# A nanobody against a cyclic-phosphate processing receiver domain

The target, a cyclic-phosphate processing Receiver domain-containing protein from Flavobacteriaceae (possibly one domain of a longer protein): MKKLFLDDVRTIDMIYDKSMESEFDIVRTFDEFVAYINKNGLPNYISFDNDLGLGEDGKIAPDGLAAAKWLVYESGLDLKDLEFYVHSANPVAAEQIKGLLTNYIKHLKATE

The starting nanobody (VHH): EVQLVESGGGLVQAGGSLRLSCVASGITISNIIMAWYRQPPGNERDWVATIFPRGTEYADSVKGRFTVSRDNAKNTLYLQMNSLEPEDTATYYCWDNRNNIWGQGTLVTVSS

A model of the two together, with the target as the first chain:
Amino acid sequence: MKKLFLDDVRTIDMIYDKSMESEFDIVRTFDEFVAYINKNGLPNYISFDNDLGLGEDGKIAPDGLAAAKWLVYESGLDLKDLEFYVHSANPVAAEQIKGLLTNYIKHLKATE
Amino acid sequence: EVQLVESGGGLVQAGGSLRLSCVASGITISNIIMAWYRQPPGNERDWVATIFPRGTEYADSVKGRFTVSRDNAKNTLYLQMNSLEPEDTATYYCWDNRNNIWGQGTLVTVSS
Repeated sequence: MKKLFLDDVRTIDMIYDKSMESEFDIVRTFDEFVAYINKNGLPNYISFDNDLGLGEDGKIAPDGLAAAKWLVYESGLDLKDLEFYVHSANPVAAEQIKGLLTNYIKHLKATE
Repeated sequence: EVQLVESGGGLVQAGGSLRLSCVASGITISNIIMAWYRQPPGNERDWVATIFPRGTEYADSVKGRFTVSRDNAKNTLYLQMNSLEPEDTATYYCWDNRNNIWGQGTLVTVSS
């Protein structure tokens, strides 16, 4: 299973060692993130950015937090063994994504 | 314990230059995401610049004037500030993405 990198502009080698580039697939938008996972299943590792730019309507596009919320509330997937990193430079957004996923995964493990 | 300590602030005339330092302890900074933020007097904290393992990003207001870099041997993040303007007056903070830790800040005052 490939790792997934959610970022509207950045490349794998900005965040990870160049040797890891072939381990990732890249999605650039919330819609691509959802489509990728619906097609391929849950990756074992997801790297999240938050700011995903503007949508086609010129409004702020759904961001990395929206993607994390979709995983938790909408996807129906078992996230128990998901590993992740938040590569966002926005401290508030990074903590929100990390907190949401960490707390939800902790909850799943505690109810087994 | 992770600590970040900024230094290098001071009073400088418009058009001048300063280099800020952020010395890290308790964490190795060579491959983590770090950022500089600034808080102008009476205002909220604004993003200035981010350094990734391989790459940098800057706020539009500082592009071409400020450069973020790191010295892995000294475990130190730098912000080189050139062509300073009175609007750059602020307390400057470094931030560590890995631990969500801020330094205490260093004051930069740019006089006209």

Residues are numbered sequentially along each chain, not by an antibody scheme. All structures and binding effects described here were computed, and however plausible, none was measured.

The site had two neighbouring parts. One ran from R10 to D17 of the target, with hydrophobic M14 and I15 among charged residues, and faced the binder's CDR2. The other began at the target's Y85–V86 strand and followed the H87–N90 loop into a helix carrying P91, A94, E95 and K98. There, the binder's Y37 hydrogen-bonded to the backbone of A89, its N97 to Y85 and the backbone of V86 and S88, and its Y37, W95 and W102 rested against P91.

Each variant was compared with the template, meaning the best design up to that point.

## CDR2 against the target's A89 and M14

The first mutation, T50V, replaced a binder threonine that lay against the target's A89. With T50V included, the binder was predicted to underperform the template. The variant had no reliable pose from which to read contacts. Valine is nearly the shape of threonine but lacks its hydroxyl, so polarity may have mattered here.

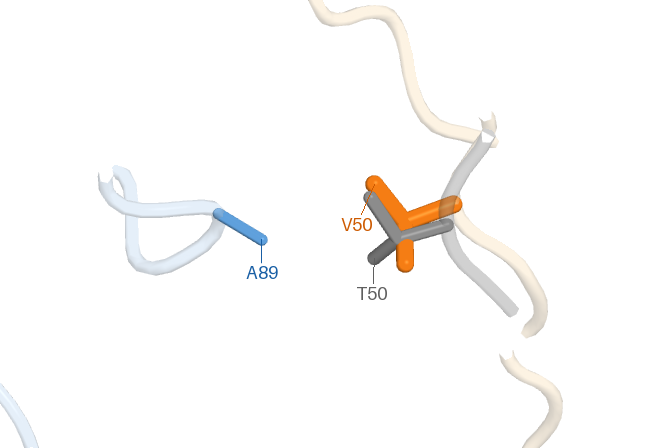
T50V beside the target's A89, with the old side chain in gray, the new one in orange and target residues in blue. Here and below, any dashes link polar atoms that lie close in one sampled model; the text goes by what most predictions agree on, which may be fewer bonds.

F52Y added a hydroxyl to a binder ring that contacted the target's R10, M14 and I15. What it produced was weaker predicted binding, and the complex could not be placed with confidence. A hydroxyl is costly to bury without a partner, which may explain the poor fit in this largely nonpolar contact.

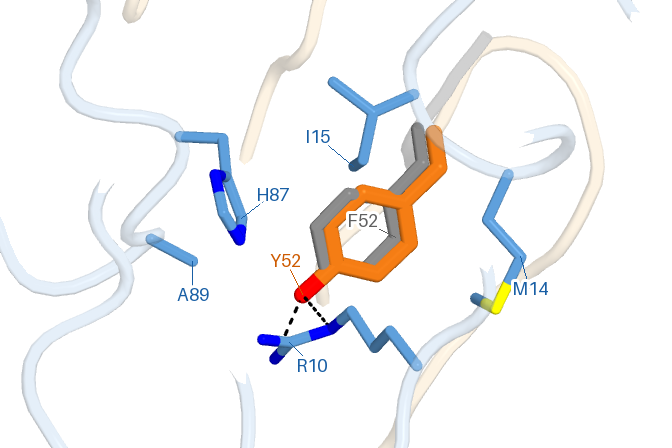
F52Y with the target's R10, M14, I15, H87 and A89.

T50S removed a methyl group from the threonine next to the target's A89. It made for a better binder in the model and entered the template. S50 only grazed A89, but the binder's I33 now reached that residue, and its E57 met the target's M14. Trimming the side chain while keeping its hydroxyl probably let the neighbours settle closer.

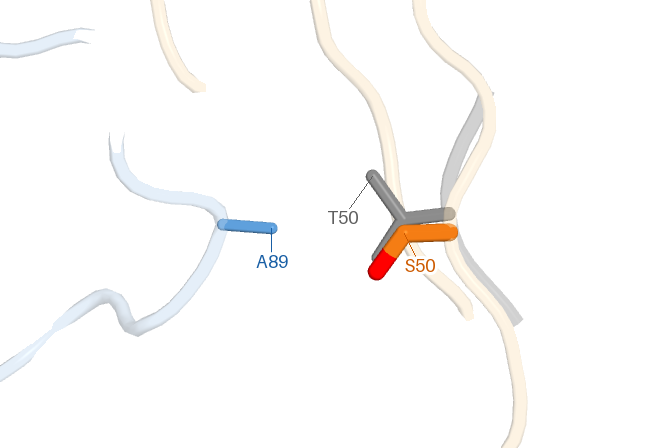
T50S next to the target's A89.

## CDR3 at the target's helix

N100L replaced a binder asparagine that hydrogen-bonded to the target's E95. With this mutation, the binder was expected to track the template closely, and N100 was retained. The leucine rested against E95, apparently trading a polar contact for a nonpolar one of similar worth.

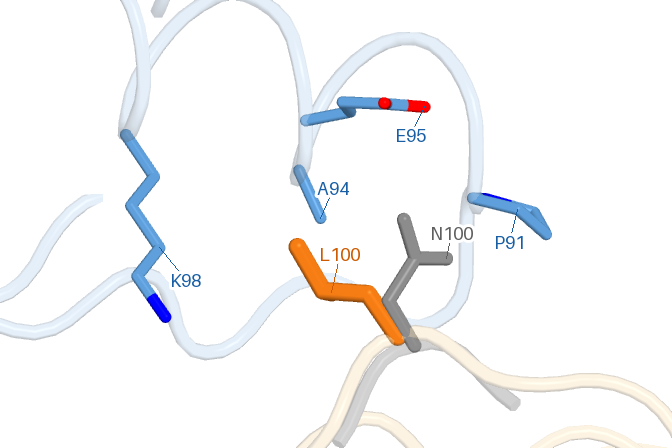
N100L with the target's P91, A94, E95 and K98.

## CDR2 along the target's D13–D17 stretch

P53R replaced a binder proline whose contact was with the target's I15. The result was tighter predicted binding, and the template became T50S/P53R. R53 lay along I15, Y16 and D17, formed a salt bridge with D17, and hydrogen-bonded to the backbone of Y16. Its own backbone also bonded to that of M14.

Next door, the binder's R54 exchanged its hydrogen bonds to the backbone of D13 and Y16 for a salt bridge with D13, while the binder's E57 lost contact with M14. The gain plausibly came from giving each target aspartate a positive partner, and from the backbone NH that proline lacks.

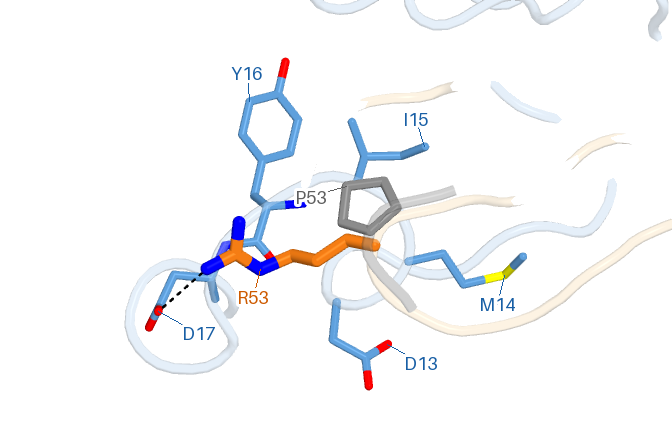
P53R alongside the target's D13, M14, I15, Y16 and D17.

## The surface around the target's H87–P91

S50G removed the binder side chain that brushed the target's A89. It made for a much worse binder by prediction, and G50 kept no stable contact with the target. So slight a contact hardly explains the loss. Serine may have supported the binder's own structure, which the more flexible glycine could not do.

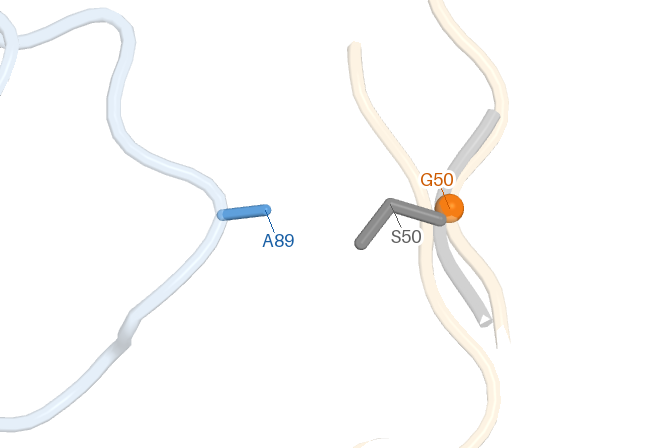
S50G near the target's A89.

I33Y changed a CDR1 residue that sat against the target's I15, H87 and A89, spanning both parts of the site. With tyrosine there, the binder was predicted to fall far behind the template. No dependable pose emerged, and the ring was probably too large for the space that isoleucine filled.

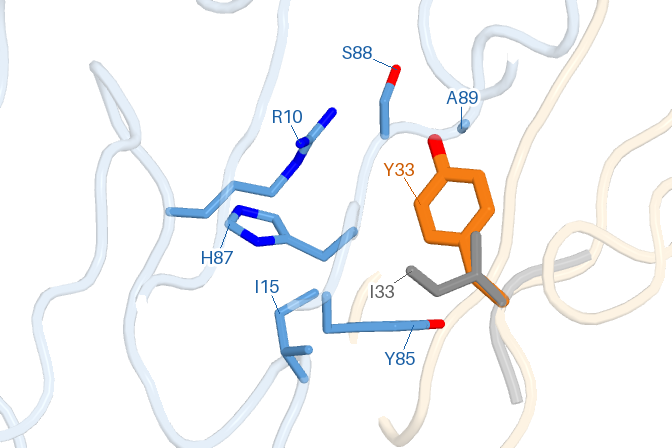
I33Y, overlaid on the template's pose, with the target's R10, I15, Y85, H87, S88 and A89.

W95E replaced the CDR3 tryptophan that covered the target's A89 and P91. It produced much weaker predicted binding, with no trustworthy arrangement of the two chains. Alanine and proline offer nonpolar surface, so a broad ring likely suited them far better than a carboxylate that would have to shed its water.

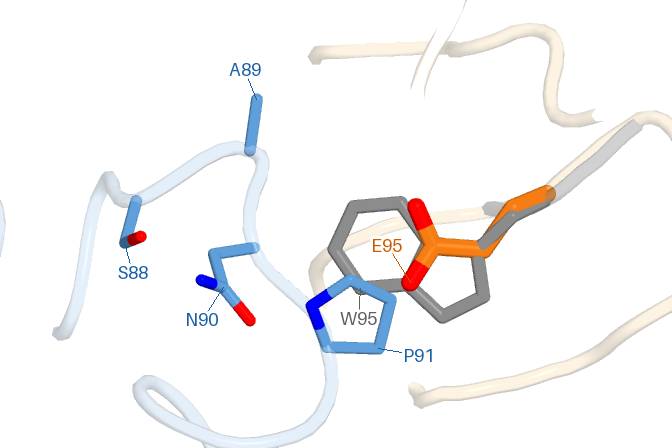
W95E, overlaid on the template's pose, with the target's S88, A89, N90 and P91.

I33V shortened by one carbon the binder side chain touching the target's I15, H87 and A89. In the model this made for a far worse binder. V33 kept only a glancing contact with I15, suggesting that isoleucine's full length was needed to bridge the two parts of the site.

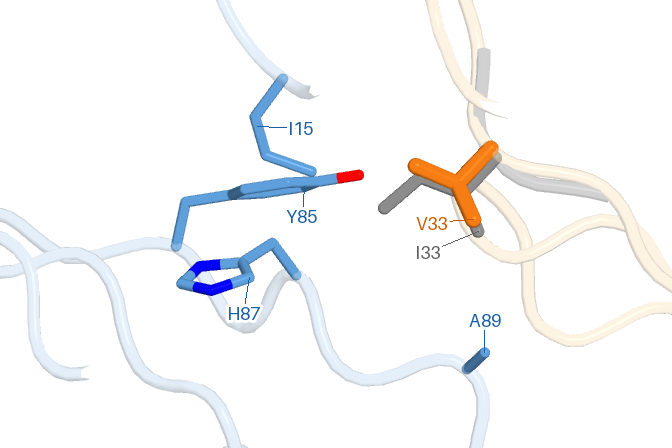
I33V with the target's I15, Y85, H87 and A89.

W95N put a neutral amide in place of the binder ring lying over the target's A89 and P91. Carrying it, the binder was expected to underperform the template by a wide margin, and its pose was uncertain. Since asparagine is uncharged, the lost aromatic surface was the likelier common cause for both W95 variants.

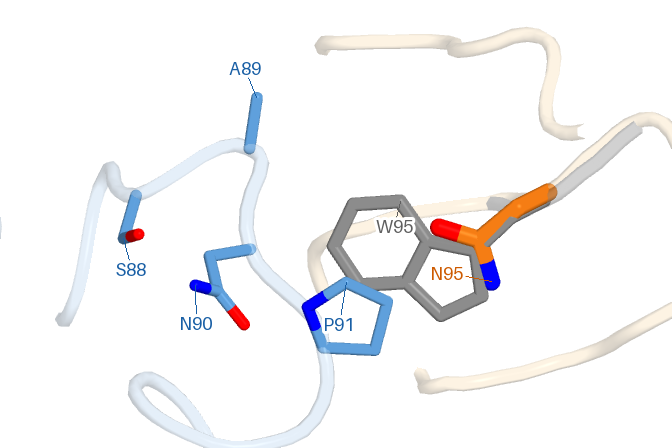
W95N, overlaid on the template's pose, with the target's S88, A89, N90 and P91.

## CDR2 at the target's R10–I15

F52L exchanged the binder ring contacting the target's R10, M14 and I15 for an aliphatic side chain. Predicted binding came out weaker. L52 reached only M14, and the binder's I33 lost its contact with A89. Hydrophobicity alone seemed insufficient without the breadth of the ring.

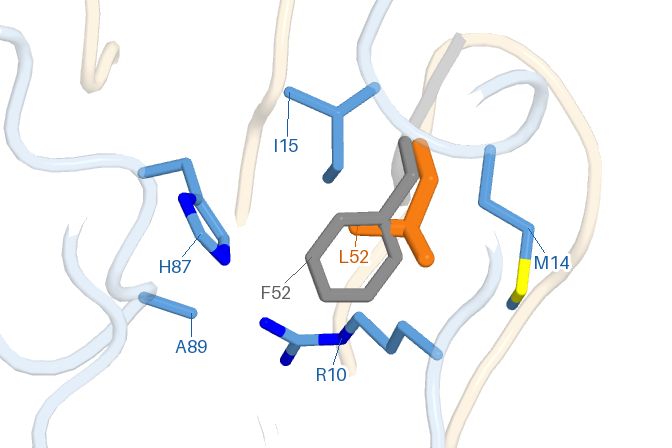
F52L with the target's R10, M14, I15, H87 and A89.

E57G removed the binder glutamate that formed a salt bridge with the target's R10. It made for a far worse predicted binder, with no well-defined pose. Losing the charge pair was a likely cause, although glycine may also have loosened the backbone.

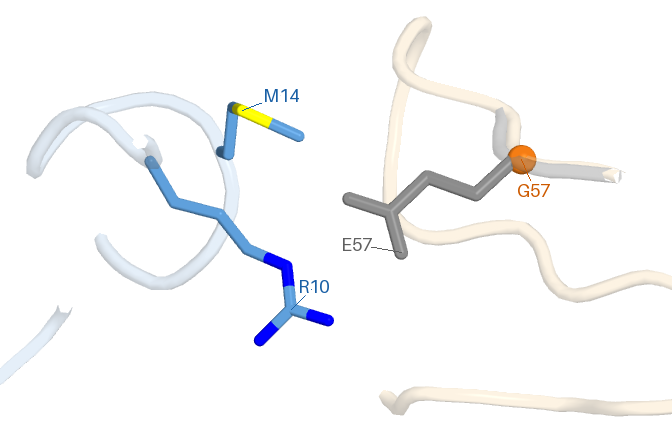
E57G, overlaid on the template's pose, with the target's R10 and M14.

R54G removed a binder arginine that lay against the target's D13 and formed a salt bridge with it, while its backbone bonded to that of M14. With R54G, the binder was predicted to trail the template badly and could not be positioned reliably. Glycine can still make backbone hydrogen bonds, so the missing side chain or a more mobile loop was probably responsible.

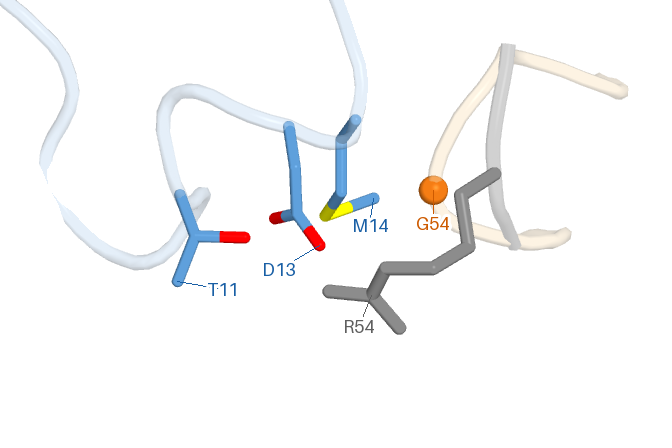
R54G, overlaid on the template's pose, with the target's T11, D13 and M14.

## CDR1 and CDR2 around the target's A89 and I15

A35P replaced a binder alanine that only skimmed the target's A89. What it produced was much weaker computed binding. Yet P35 packed against A89, the binder's W95 gained the target's N90, and its R98 gained Y85, although its I33 lost A89. These contacts did not account for so large a drop. Proline may have distorted the binder's strand, where it cannot donate a backbone hydrogen bond.

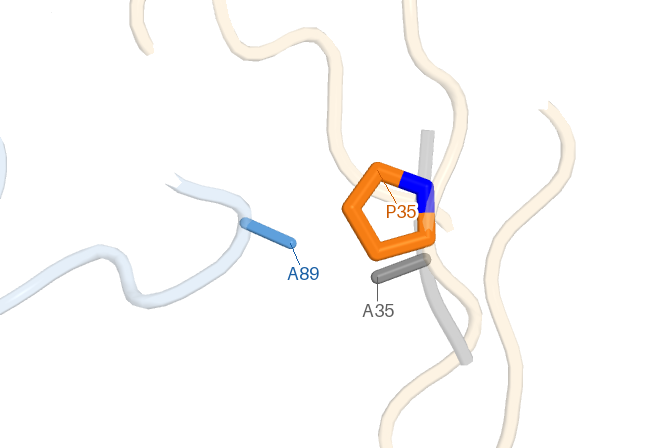
A35P beside the target's A89.

F52I placed a β-branched side chain where the binder's phenylalanine met the target's R10, M14 and I15. The model rated it a far worse binder and gave no convincing pose. Like leucine, isoleucine lacks the flat ring, and its branch near the backbone may have worsened the fit. Together with F52Y, this pointed to a preference for an unsubstituted ring.

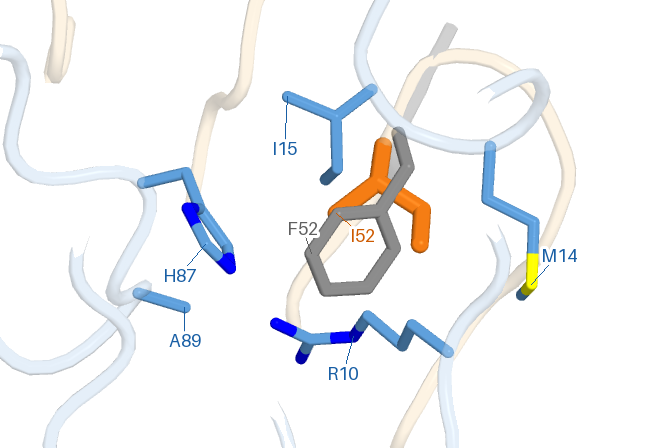
F52I with the target's R10, M14, I15, H87 and A89.

## CDR3 beside the target's P91 and E95

N100L was tried again, now on the T50S/P53R template, where the binder's N100 made only faint contact with the target's P91 and E95. With it included, the binder was predicted to outbind the template, and the mutation was carried forward. L100 packed against E95, and the binder's W95 extended its contacts to the target's A94.

Here the asparagine had no hydrogen bond to E95 to give up, which may explain why the same mutation counted for more than before. Leucine can rest on the methylene groups of a glutamate, so the target's charge need not have been an obstacle.

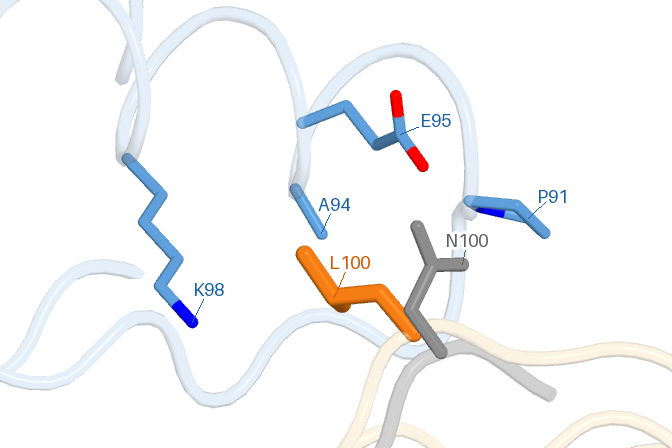
N100L on the T50S/P53R template, with the target's P91, A94, E95 and K98.

## Contacts with the target's I15, D17 and A89

I33L swapped the binder isoleucine touching the target's I15, H87 and A89 for its isomer. Predicted binding was far weaker, and the pose was unresolved. With larger, smaller and equal-sized replacements all faring badly, the position appeared to depend on isoleucine's particular shape.

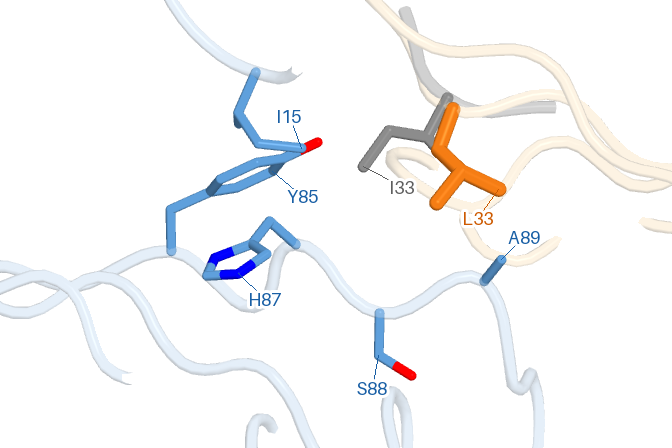
I33L, overlaid on the template's pose, with the target's I15, Y85, H87, S88 and A89.

R53Y replaced the binder arginine that ran along the target's I15, Y16 and D17, pairing with D17 and bonding backbone to backbone with M14. It made for a worse binder in the prediction. Y53 preserved the packing and the backbone bond, but offered D17 a hydrogen bond instead of a salt bridge. This suggested that the positive charge itself contributed.

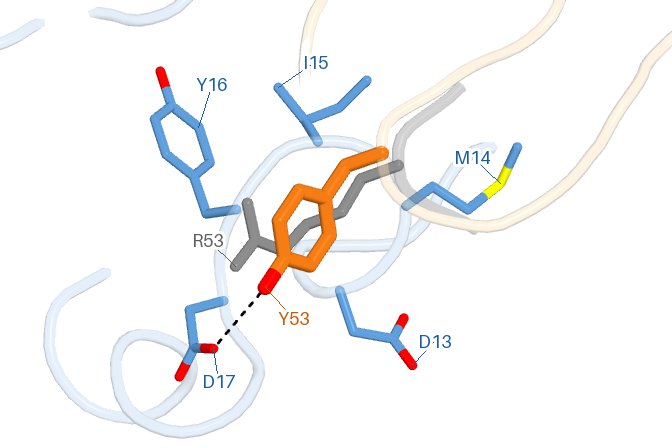
R53Y alongside the target's D13, M14, I15, Y16 and D17.

S50Y put a large aromatic side chain where the binder's serine lightly touched the target's A89. With it, the binder was expected to underperform the template. Y50 made fuller contact with A89, so the contacts did not explain the result. Across threonine, valine, serine, glycine and tyrosine, the position seemed best served by a small side chain bearing a hydroxyl.

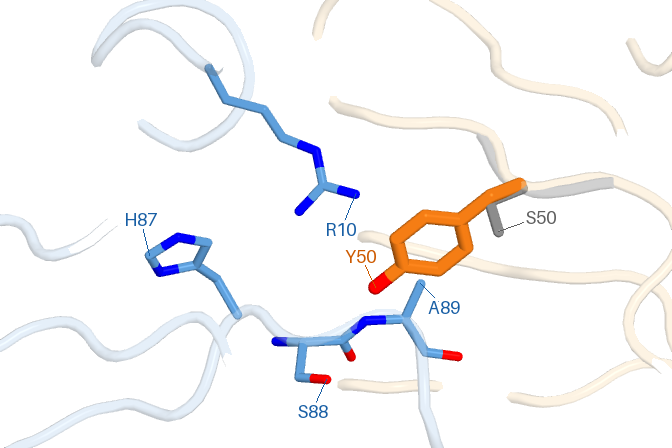
S50Y with the target's R10, H87, S88 and A89.

## The resulting design

The best design overall was T50S/P53R/N100L: EVQLVESGGGLVQAGGSLRLSCVASGITISNIIMAWYRQPPGNERDWVASIFRRGTEYADSVKGRFTVSRDNAKNTLYLQMNSLEPEDTATYYCWDNRNLIWGQGTLVTVSS

It was predicted to bind far better than the starting nanobody, though its modelled interface was only moderately confident.

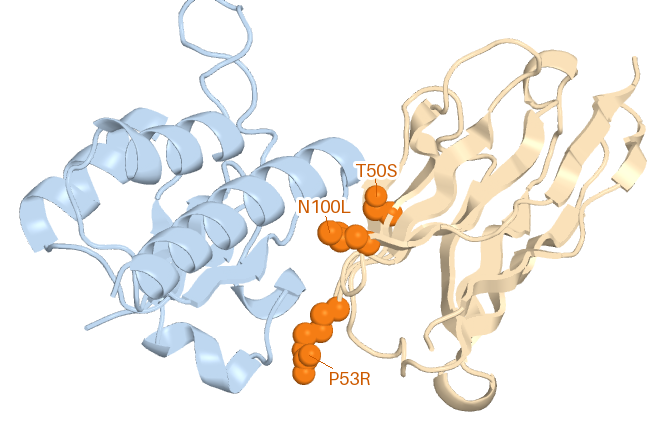
The whole final complex, with the target in pale blue, the binder in pale orange and the side chains that differ from the start as orange spheres.

## What the target wants from a binder

Along the target's R10–D17 stretch, the predictions favored complementary charges around a nonpolar centre. On the binder, that meant E57 facing R10, R54 facing D13 and R53 facing D17, with both arginines bonding through their backbones to M14. Phenylalanine was preferred at binder position 52, over M14 and I15, and isoleucine at 33, linking I15 to H87 and A89.

Over the target's A89, P91 and A94, they favored the broad ring of the binder's W95, with small residues nearby: serine at 50 and alanine at 35. Leucine at 100 helped against the target's E95 once R53 was present. The binder's Y37, N97 and W102 also contacted this side in the final model, but were never varied.

The predictions argued against glycine at binder positions 50, 54 or 57, proline at 35, valine or tyrosine at 50, and small polar residues at 95. They also disfavored giving up the charge at 53, and even conservative substitutions at 33 and 52, where shape appeared to matter as much as hydrophobicity.